# Substitutions in an antibody Fv against tRNA 2-thiouridine synthesizing protein D

The target is tRNA 2-thiouridine synthesizing protein D from Cellvibrionaceae.

Target sequence: MLFSLVINSGPHSLHGGTSYNALQYAQALVRNQHKIHRLFFYGDGVYNLNAQAITPQGEFDLAAAWSTFINENNIDSVVCIAAAARRGVLDESESKRHNKAAPNLLGNSELSGLGQLIEAAATSDRVITFG

Starting Fv, numbered sequentially along each chain: VH: DVQLQESGPSLVKPSQTLSLTCSVTGDSITFVLWSWIRKFPGNRLEYMGYVLDEEETYYNPSLKSRISITRDTSKNQYYLDLNSVTTEDTATYYCANPFQNYWGQGTLVTVSA VL: DIVLTQSPATLSVTPGNSVSLSCRASQSIDKKLHWYQQKSHESPRLLIKYASTRLSGIPSRFRGRGRGTRFRLSINSVETEDFGMYFCQQFNNEGLTFGGGTKLEIK

Co-folded model of the target and the binder:
């Protein structure tokens, strides 16, 4: 089956591992020979793809795990541009446009609008929201 | 199993606000576009809008100044508010996730003096 | 912005015959178009996704095709259960729109 996942929780959310659960679910989908059409990060979920986030020693580095998973499976990973801008997660284009010091979005993901979520919802057999 | 059910008034006077509730039973984790769609007496469908969360909404431009779609995740409900209604707003209103083929039964709302 | 024009508005057919319904977009939408069916006193249901992909359980007599601005829904050997309204819907951007509909009725 073809899935898309929508992640609305950050890596350090107050209620613990919702983003971690999303990663576990995504990994299970691949192990069970399903396909992931798109990952869509919005709301606080955009923080999962902040390359400048530092994971305390001894804790699981969820951002690195997302990056590895996305790269290894060649997954289309999209971050809501409006939610990212409000939260200071920027690619090079947005950083320059807003006179910010540097981009901080992981290079295996891209900023885009709700049209990419609409397409994912229309194309996928299932869309699962975490957060 | 997931079910959607519309509730609210069947009759609203012109200039008032039409308020409807969609109750969702089952696992909401499979839904992303919490939509309202209406069918006019001439069988034309109109996509009114959707909500993802408190920050992300889309409203049909023809309704933009009059429409609000909101959601209460603790009650597993989402809502339609349509302000300043006229007789042209008489329609059957559906809550839906149309891309996943989930639809409420529809509720007829008549706008009449 | 994107207008979908369905034709004909009404199509009368004798069961057993085949029909073709047209949907035209005001600008290219690639294959980003769905087909819905709505029978009397029922909610709409999704038949064809992404212009040509039937949902599970949809009879093979339904066939969608098209890309860009021109789309068709064909029904081979129409059955009595097929009568009702048919709508195309585009999802090329966040501004979702429906076509005006085609009523399929018994001749």
């Amino acid at each position: 089956m073809l899935f898309s996942l929508v992640i609305n929780s950050g890596p350090h959310s107050l209620h613990g591992g919702t983003s971690y659960n999303a990663l576990q679910y995504a990994q299970a989908l691949v192990r069970n020979q399903h396909k992931i059409h798109r990952l869509f990060f919005y709301g606080d979920g955009v923080y999962n793809l902040n390359a400048q986030a530092i994971t305390p020693q001894g804790e699981f580095d969820l951002a690195a795990a997302w990056s590895t998973f996305i790269n290894e499976n060649n997954i289309d990973s999209v971050v809501c541009i409006a939610a990212a801008a409000r939260r200071g997660v920027l690619d090079e284009s947005e950083s320059k446009r807003h006179n910010k010091a540097a981009p901080n979005l992981l290079g295996n993901s891209e900023l885009s609008g709700l049209g990419q979520l609409i397409e994912a919802a229309a194309t996928s057999d299932r869309v699962i929201t975490f957060g | 199993d997931v079910q959607l059910q519309e509730s609210g008034p069947s009759l609203v006077k012109p200039s008032q606000t039409l308020s409807l509730t969609c109750s969702v039973t089952g696992d909401s984790i499979t839904f992303v576009l919490w939509s309202w769609i209406r069918k006019f007496p001439g069988n034309r469908l109109e996509y009114m809008g959707y909500v993802l969360d408190e920050e992300e909404t889309y409203y049909n431009p023809s309704l933009k100044s009059r429409i609000s779609i909101t959601r209460d995740t603790s009650k597993n409900q989402y809502y339609l508010d349509l302000n300043s209604v006229t007789t042209e707003d008489t329609a059957t209103y559906y809550c839906a996730n149309p891309f996943q083929n989930y639809w409420g039964q529809g509720t007829l709302v008549t706008v009449s003096a | 912005d994107i207008v979908l024009t369905q034709s004909p508005a009404t199509l009368s057919v004798t069961p057993g015959n085949s029909v073709s319904l047209s949907c035209r977009a005001s600008q290219s939408i690639d294959k980003k178009l769905h087909w819905y069916q709505q029978k009397s006193h029922e909610s709409p249901r999704l038949l064809i996704k992404y212009a040509s992909t039937r949902l599970s359980g949809i009879p093979s007599r339904f066939r969608g095709r098209g890309r860009g601005t021109r789309f068709r829904l064909s029904i081979n050997s129409v059955e009595t259960e097929d009568f009702g309204m048919y709508f195309c819907q585009q999802f090329n951007n966040e501004g979702l729109t429906f076509g005006g509909g085609t009523k399929l009725e018994i001749k």

All structures and binding changes are computed predictions, not measurements.

## VH Q100K / VL F91Y

The predicted outcome of VH Q100K / VL F91Y is essentially no change in target engagement. In CDR-H3, lysine gives up glutamine's hydrogen bond to the target A121 backbone. In CDR-L3, tyrosine stays against target A122 and trades E119 for I118, apparently preserving the aromatic packing. The starting design remains the running best.

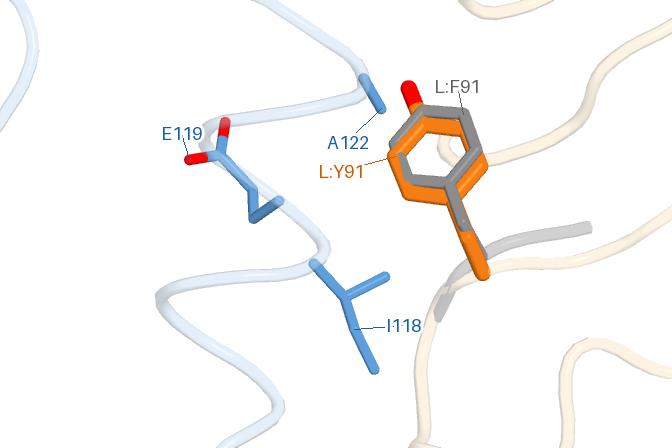
VL F91Y, with the old side chain gray, the new one orange and target I118, E119 and A122 blue. Only one of the repeated predictions is pictured each time, with dashes for its possible hydrogen bonds; the discussion ignores those that don't recur across predictions.

## VH T30E / VL F91D

Predicted engagement by the VH T30E / VL F91D variant wanes sharply, and no reliable binding mode emerges. VH T30 in CDR-H1 only grazes target V127, whereas VL F91 rests on target E119 and A122. Aspartate there would remove the ring and place negative charge near E119, a plausible cause.

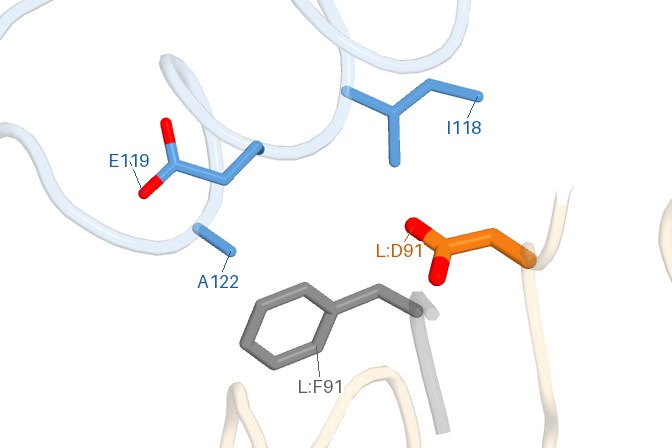
VL F91D beside target I118, E119 and A122.

## VH L33S/Q100H

VH L33S/Q100H yields a binder expected to grip the target less firmly than the running best. Its placement is uncertain. Small, polar serine may forfeit leucine's packing against target I118, and histidine may not reproduce the hydrogen bond to target A121.

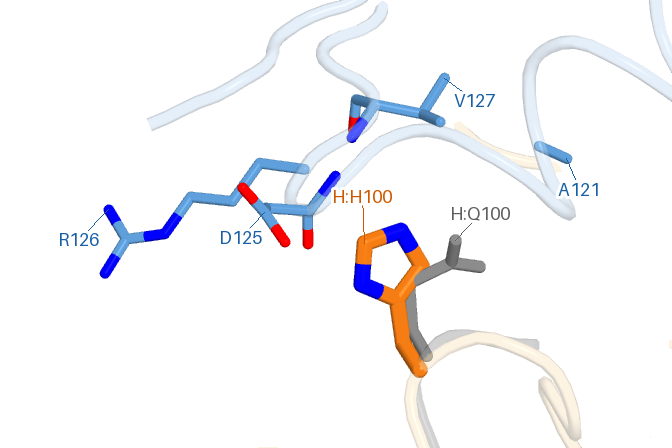
VH Q100H laid onto the earlier pose, with target A121, D125, R126 and V127.

## VH Y50D/F99W

Once VH Y50D/F99W is introduced, the modelled interaction weakens and has no dependable geometry. In the running best, VH Y50 (CDR-H2) and F99 (CDR-H3) both cover I118 on a target helix. Either a charge beside this hydrophobic residue or the bulk of tryptophan could be responsible.

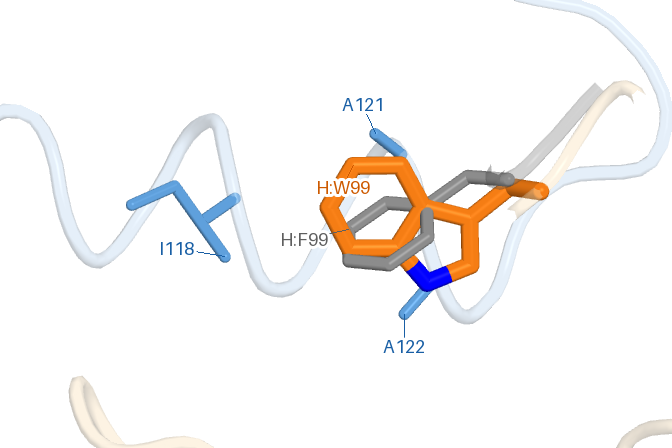
VH F99W with target I118, A121 and A122.

## VH F99N / VL F91M

The computed outcome of VH F99N / VL F91M is a large loss of engagement. The original phenylalanines together cover target I118, E119, A121 and A122. The variant cannot be placed reliably, but removing both rings probably leaves this helix face poorly covered.

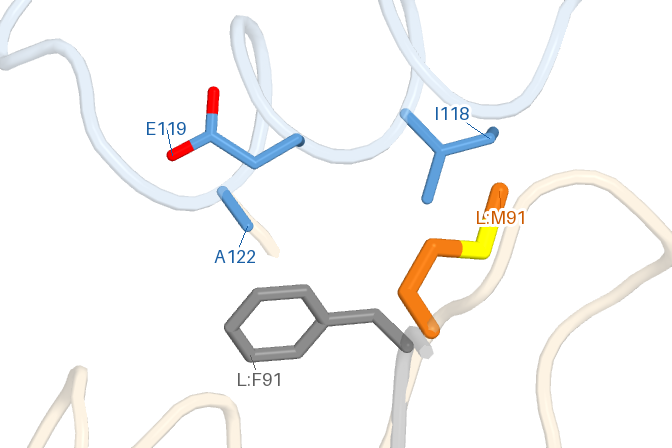
VL F91M laid onto the earlier pose, with target I118, E119 and A122.

## VH Y50M/T57I

Predicted engagement by the VH Y50M/T57I variant persists almost unchanged. Methionine takes over tyrosine's contact with target I118, suggesting that a long nonpolar side chain suffices. VH residue 57, also in CDR-H2, only brushes target L114 before and after. Neither substitution is kept.

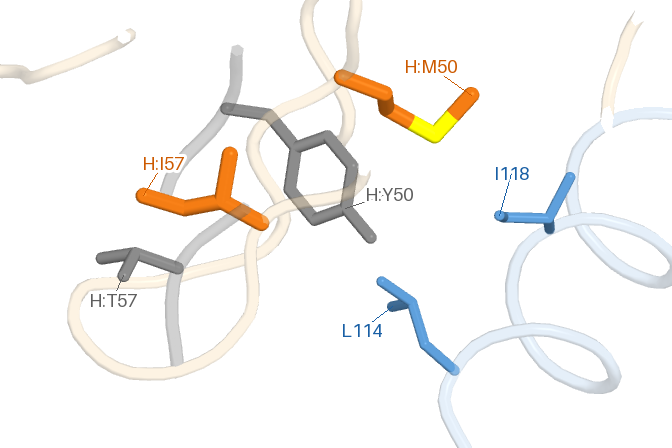
VH Y50M/T57I near target L114 and I118.

## VH V32I/D53V

VH V32I/D53V yields a binder predicted to grip the target more firmly. VH I32 in CDR-H1 retains contact with target L117 and V127, and VH V53 in CDR-H2 with target Y42. The added nonpolar surface probably suits these partners. Hydrogen bonds also appear from VH E56 to target Y42 and from VL Y50 to target T123. This variant becomes the running best.

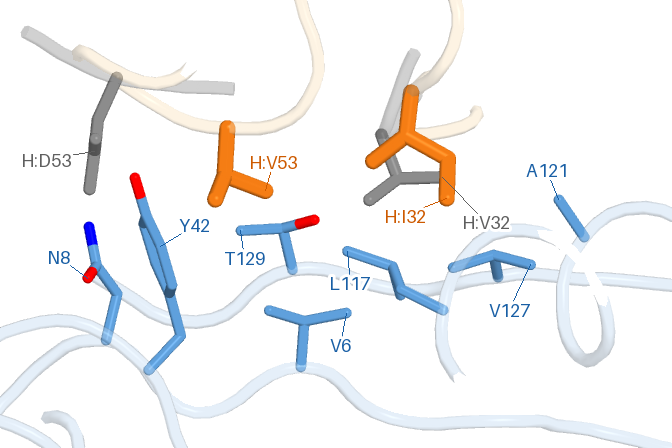
VH V32I/D53V with target residues including Y42, L117 and V127.

## VH I32D / VL N92K

With VH I32D / VL N92K introduced, the computed interaction weakens, leaving no well-defined complex. Aspartate would poorly match target L117 and V127, the hydrophobic neighbours of VH I32. VL N92 in CDR-L3 has no stable target contact, although lysine there may still contribute to the loss.

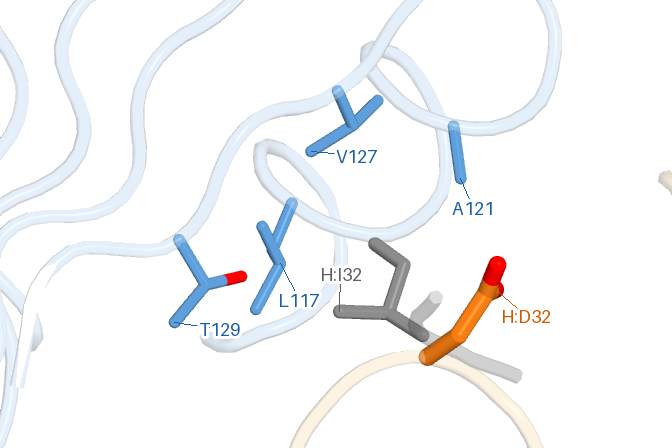
VH I32D with target L117, A121, V127 and T129.

## VH I32D/E56I

The predicted outcome of VH I32D/E56I is a large improvement in engagement. The binder shifts, and VH D32 exchanges hydrophobic packing for a salt bridge with target R126 and hydrogen bonds to the V127 backbone. VH D27 also pairs with target R126, while VH F31 settles against target R126 and I128. In CDR-H2, I56 loses glutamate's hydrogen bond to target Y42 but still lies against that residue.

Because I32D also occurs in the preceding variant, its effect seems to depend on the accompanying substitution and the shift along the target strand. Both substitutions enter the running best.

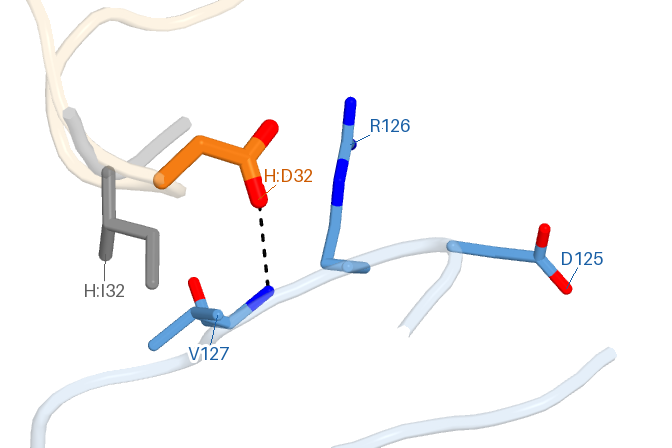
VH I32D with target D125, R126 and V127, the old binder laid onto the new pose.

## VH I56T / VL E94W

Modelled engagement by the VH I56T / VL E94W variant falls steeply, with no trustworthy placement. Threonine would offer target Y42 less nonpolar surface, and tryptophan in CDR-L3 might crowd target L114, where VL E94 rests. The effects cannot be separated.

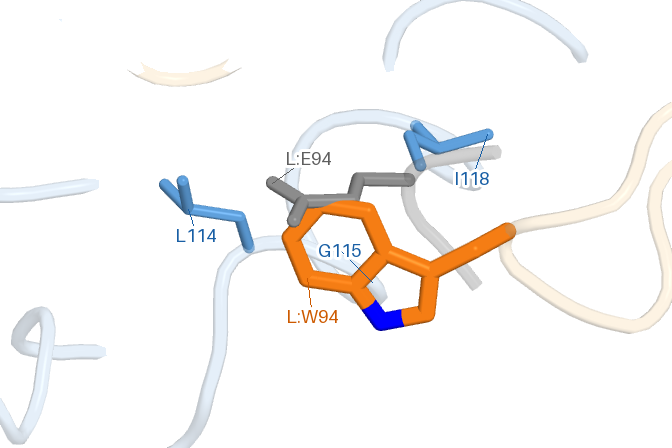
VL E94W near target L114, G115 and I118.

## VH D32R/V53N

VH D32R/V53N yields a binder expected to grip far less firmly than the running best. Arginine hydrogen-bonds to the target D125 backbone but replaces the salt bridge with a positive charge close to target R126, making repulsion a likely cause. Asparagine keeps valine's contact with target T129 and adds a hydrogen bond.

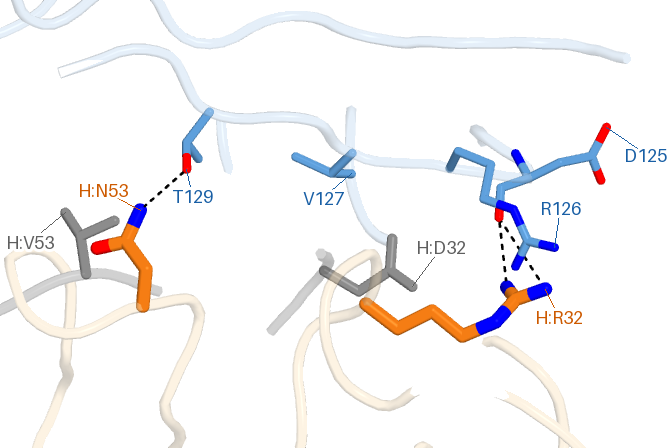
VH D32R/V53N with target D125, R126, V127 and T129.

## VH V53N / VL N93S

Once VH V53N / VL N93S is introduced, the predicted interaction persists largely unaltered, and the running best stands. VH N53 swaps packing against target T129 for a hydrogen bond to the G131 backbone. VL residue 93 still only skims target G115 and I118. This tolerance of V53N points to D32R as the source of the preceding loss.

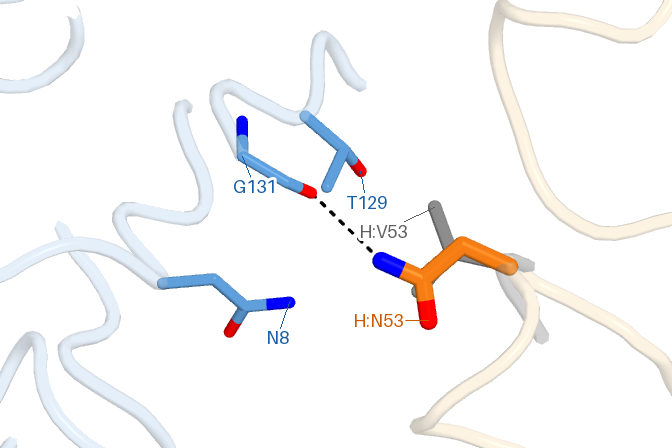
VH V53N with target N8, T129 and G131.

## VH I56F / VL N93M

The computed outcome of VH I56F / VL N93M is a large loss. Phenylalanine reaches beyond target Y42 to F40, L114 and L117, while VL M93 remains peripheral. However, VH L52 loses target L117, VL E94 loses target L114, and VL Y50 loses its hydrogen bond to target T123. The ring may gain its contacts at the expense of the wider interface.

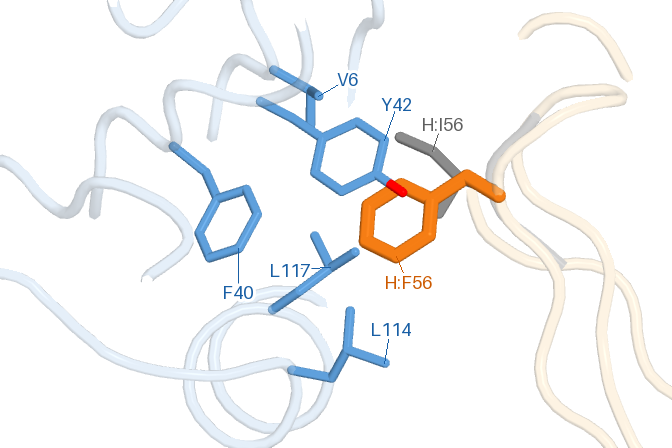
VH I56F among target V6, F40, Y42, L114 and L117.

## VH D32H/Q100K

Predicted engagement by the VH D32H/Q100K variant intensifies. Histidine lies against target R126 without a salt bridge, and the backbone hydrogen bond with target V127 passes to VH F31. VH L52 gains target V127, and VH I56 gains target L117. Lysine keeps the hydrogen bond that Q100 makes to the target S124 backbone in the shifted complex. Closer packing may outweigh the lost charge pair, though neither substitution is isolated. Both are carried into the running best.

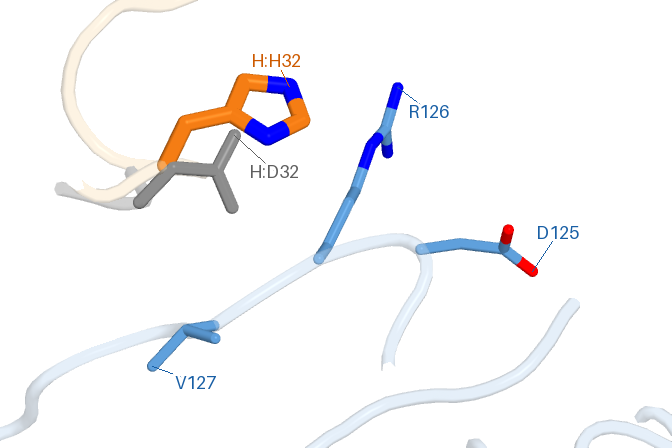
VH D32H beside target D125, R126 and V127.

## VH F31Y/Y50W

VH F31Y/Y50W yields a binder predicted to grip about as firmly as the running best, which is retained. Tyrosine preserves the packing against target R126 and I128 and the backbone bond to V127. Tryptophan still covers target I118. Both sites appear to accept another aromatic residue.

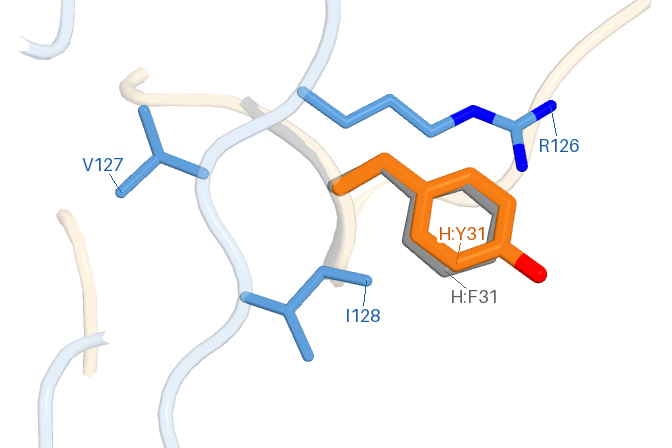
VH F31Y with target R126, V127 and I128.

## VH Y50V/L52Q

After VH Y50V/L52Q is introduced, the modelled interaction weakens greatly. Valine scarcely reaches target I118, and glutamine leaves leucine's partners, target L117 and V127, to hydrogen-bond with T129. That polar contact apparently cannot make up for the lost hydrophobic packing.

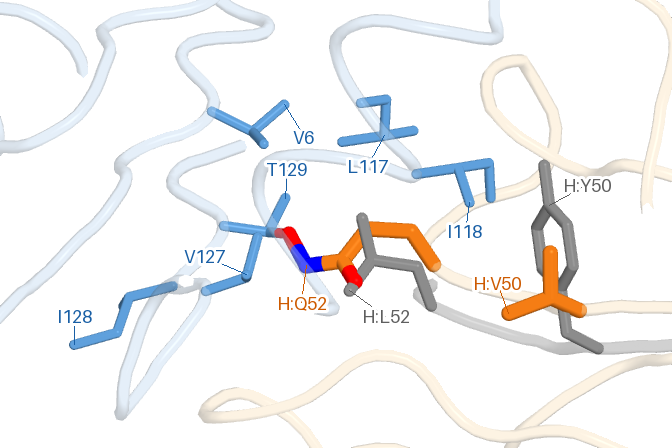
VH Y50V/L52Q with target residues including L117, I118, V127 and T129.

## VH F31Y / VL N93K

The predicted outcome of VH F31Y / VL N93K is no appreciable change. Tyrosine again reproduces phenylalanine's contacts with the target strand. Lysine, like asparagine, hardly meets target G115 and I118, which may explain why it is tolerated. Neither substitution is kept.

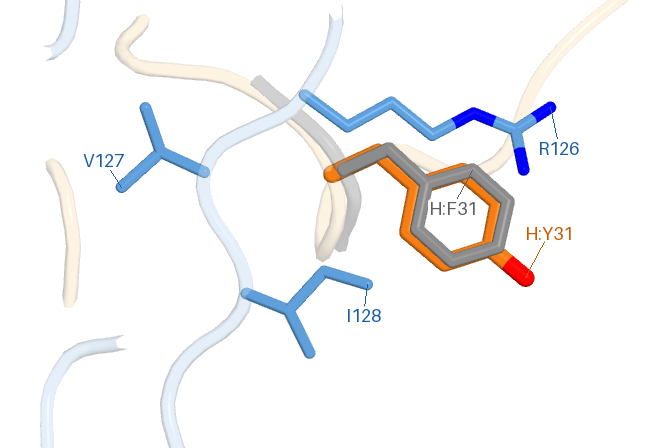
VH F31Y alongside target R126, V127 and I128.

## VH V32H/D53V/E56I/Q100K

The best design overall comes from the VH D32H/Q100K variant. Relative to the start it carries VH V32H/D53V/E56I/Q100K, with VL unchanged. It is predicted to bind far better, through a confidently modelled interface.

Final sequence: VH: DVQLQESGPSLVKPSQTLSLTCSVTGDSITFHLWSWIRKFPGNRLEYMGYVLVEEITYYNPSLKSRISITRDTSKNQYYLDLNSVTTEDTATYYCANPFKNYWGQGTLVTVSA VL: DIVLTQSPATLSVTPGNSVSLSCRASQSIDKKLHWYQQKSHESPRLLIKYASTRLSGIPSRFRGRGRGTRFRLSINSVETEDFGMYFCQQFNNEGLTFGGGTKLEIK

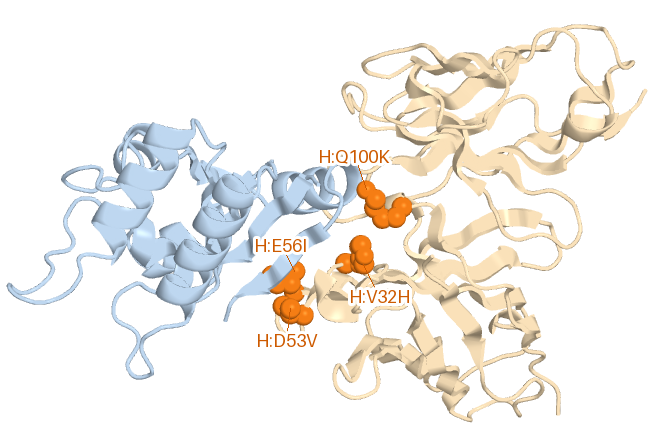
The final complex, with the target pale blue, the binder pale orange and side chains that differ from the start as orange spheres.

## What the target wants from a binder

The predictions favor broad nonpolar coverage of the target helix around I118, A121 and A122, supplied by VH L33, Y50 and F99 and VL F91 and L96. VH 50 accepts tyrosine, methionine or tryptophan, and VL 91 phenylalanine or tyrosine. Against target Y42, L117 and V127, they favor aliphatic residues such as VH L52 and I56.

Along the target strand from R126 to I128, the favored arrangement is an aromatic VH 31 with a backbone hydrogen bond to target V127, an acidic VH 27, and histidine or aspartate at VH 32. Hydrogen bonds from VH 100 to the target S124 backbone and from VL Y50 to target E119 and T123 add polar support. VH 53 and VL 93 appear more permissive.

The predictions disfavor arginine at VH 32 beside target R126, small or polar replacements in the hydrophobic core of the interface, and extra bulk at VH 56 or 99. These preferences are inferred from paired substitutions and may change when the binder shifts on the target.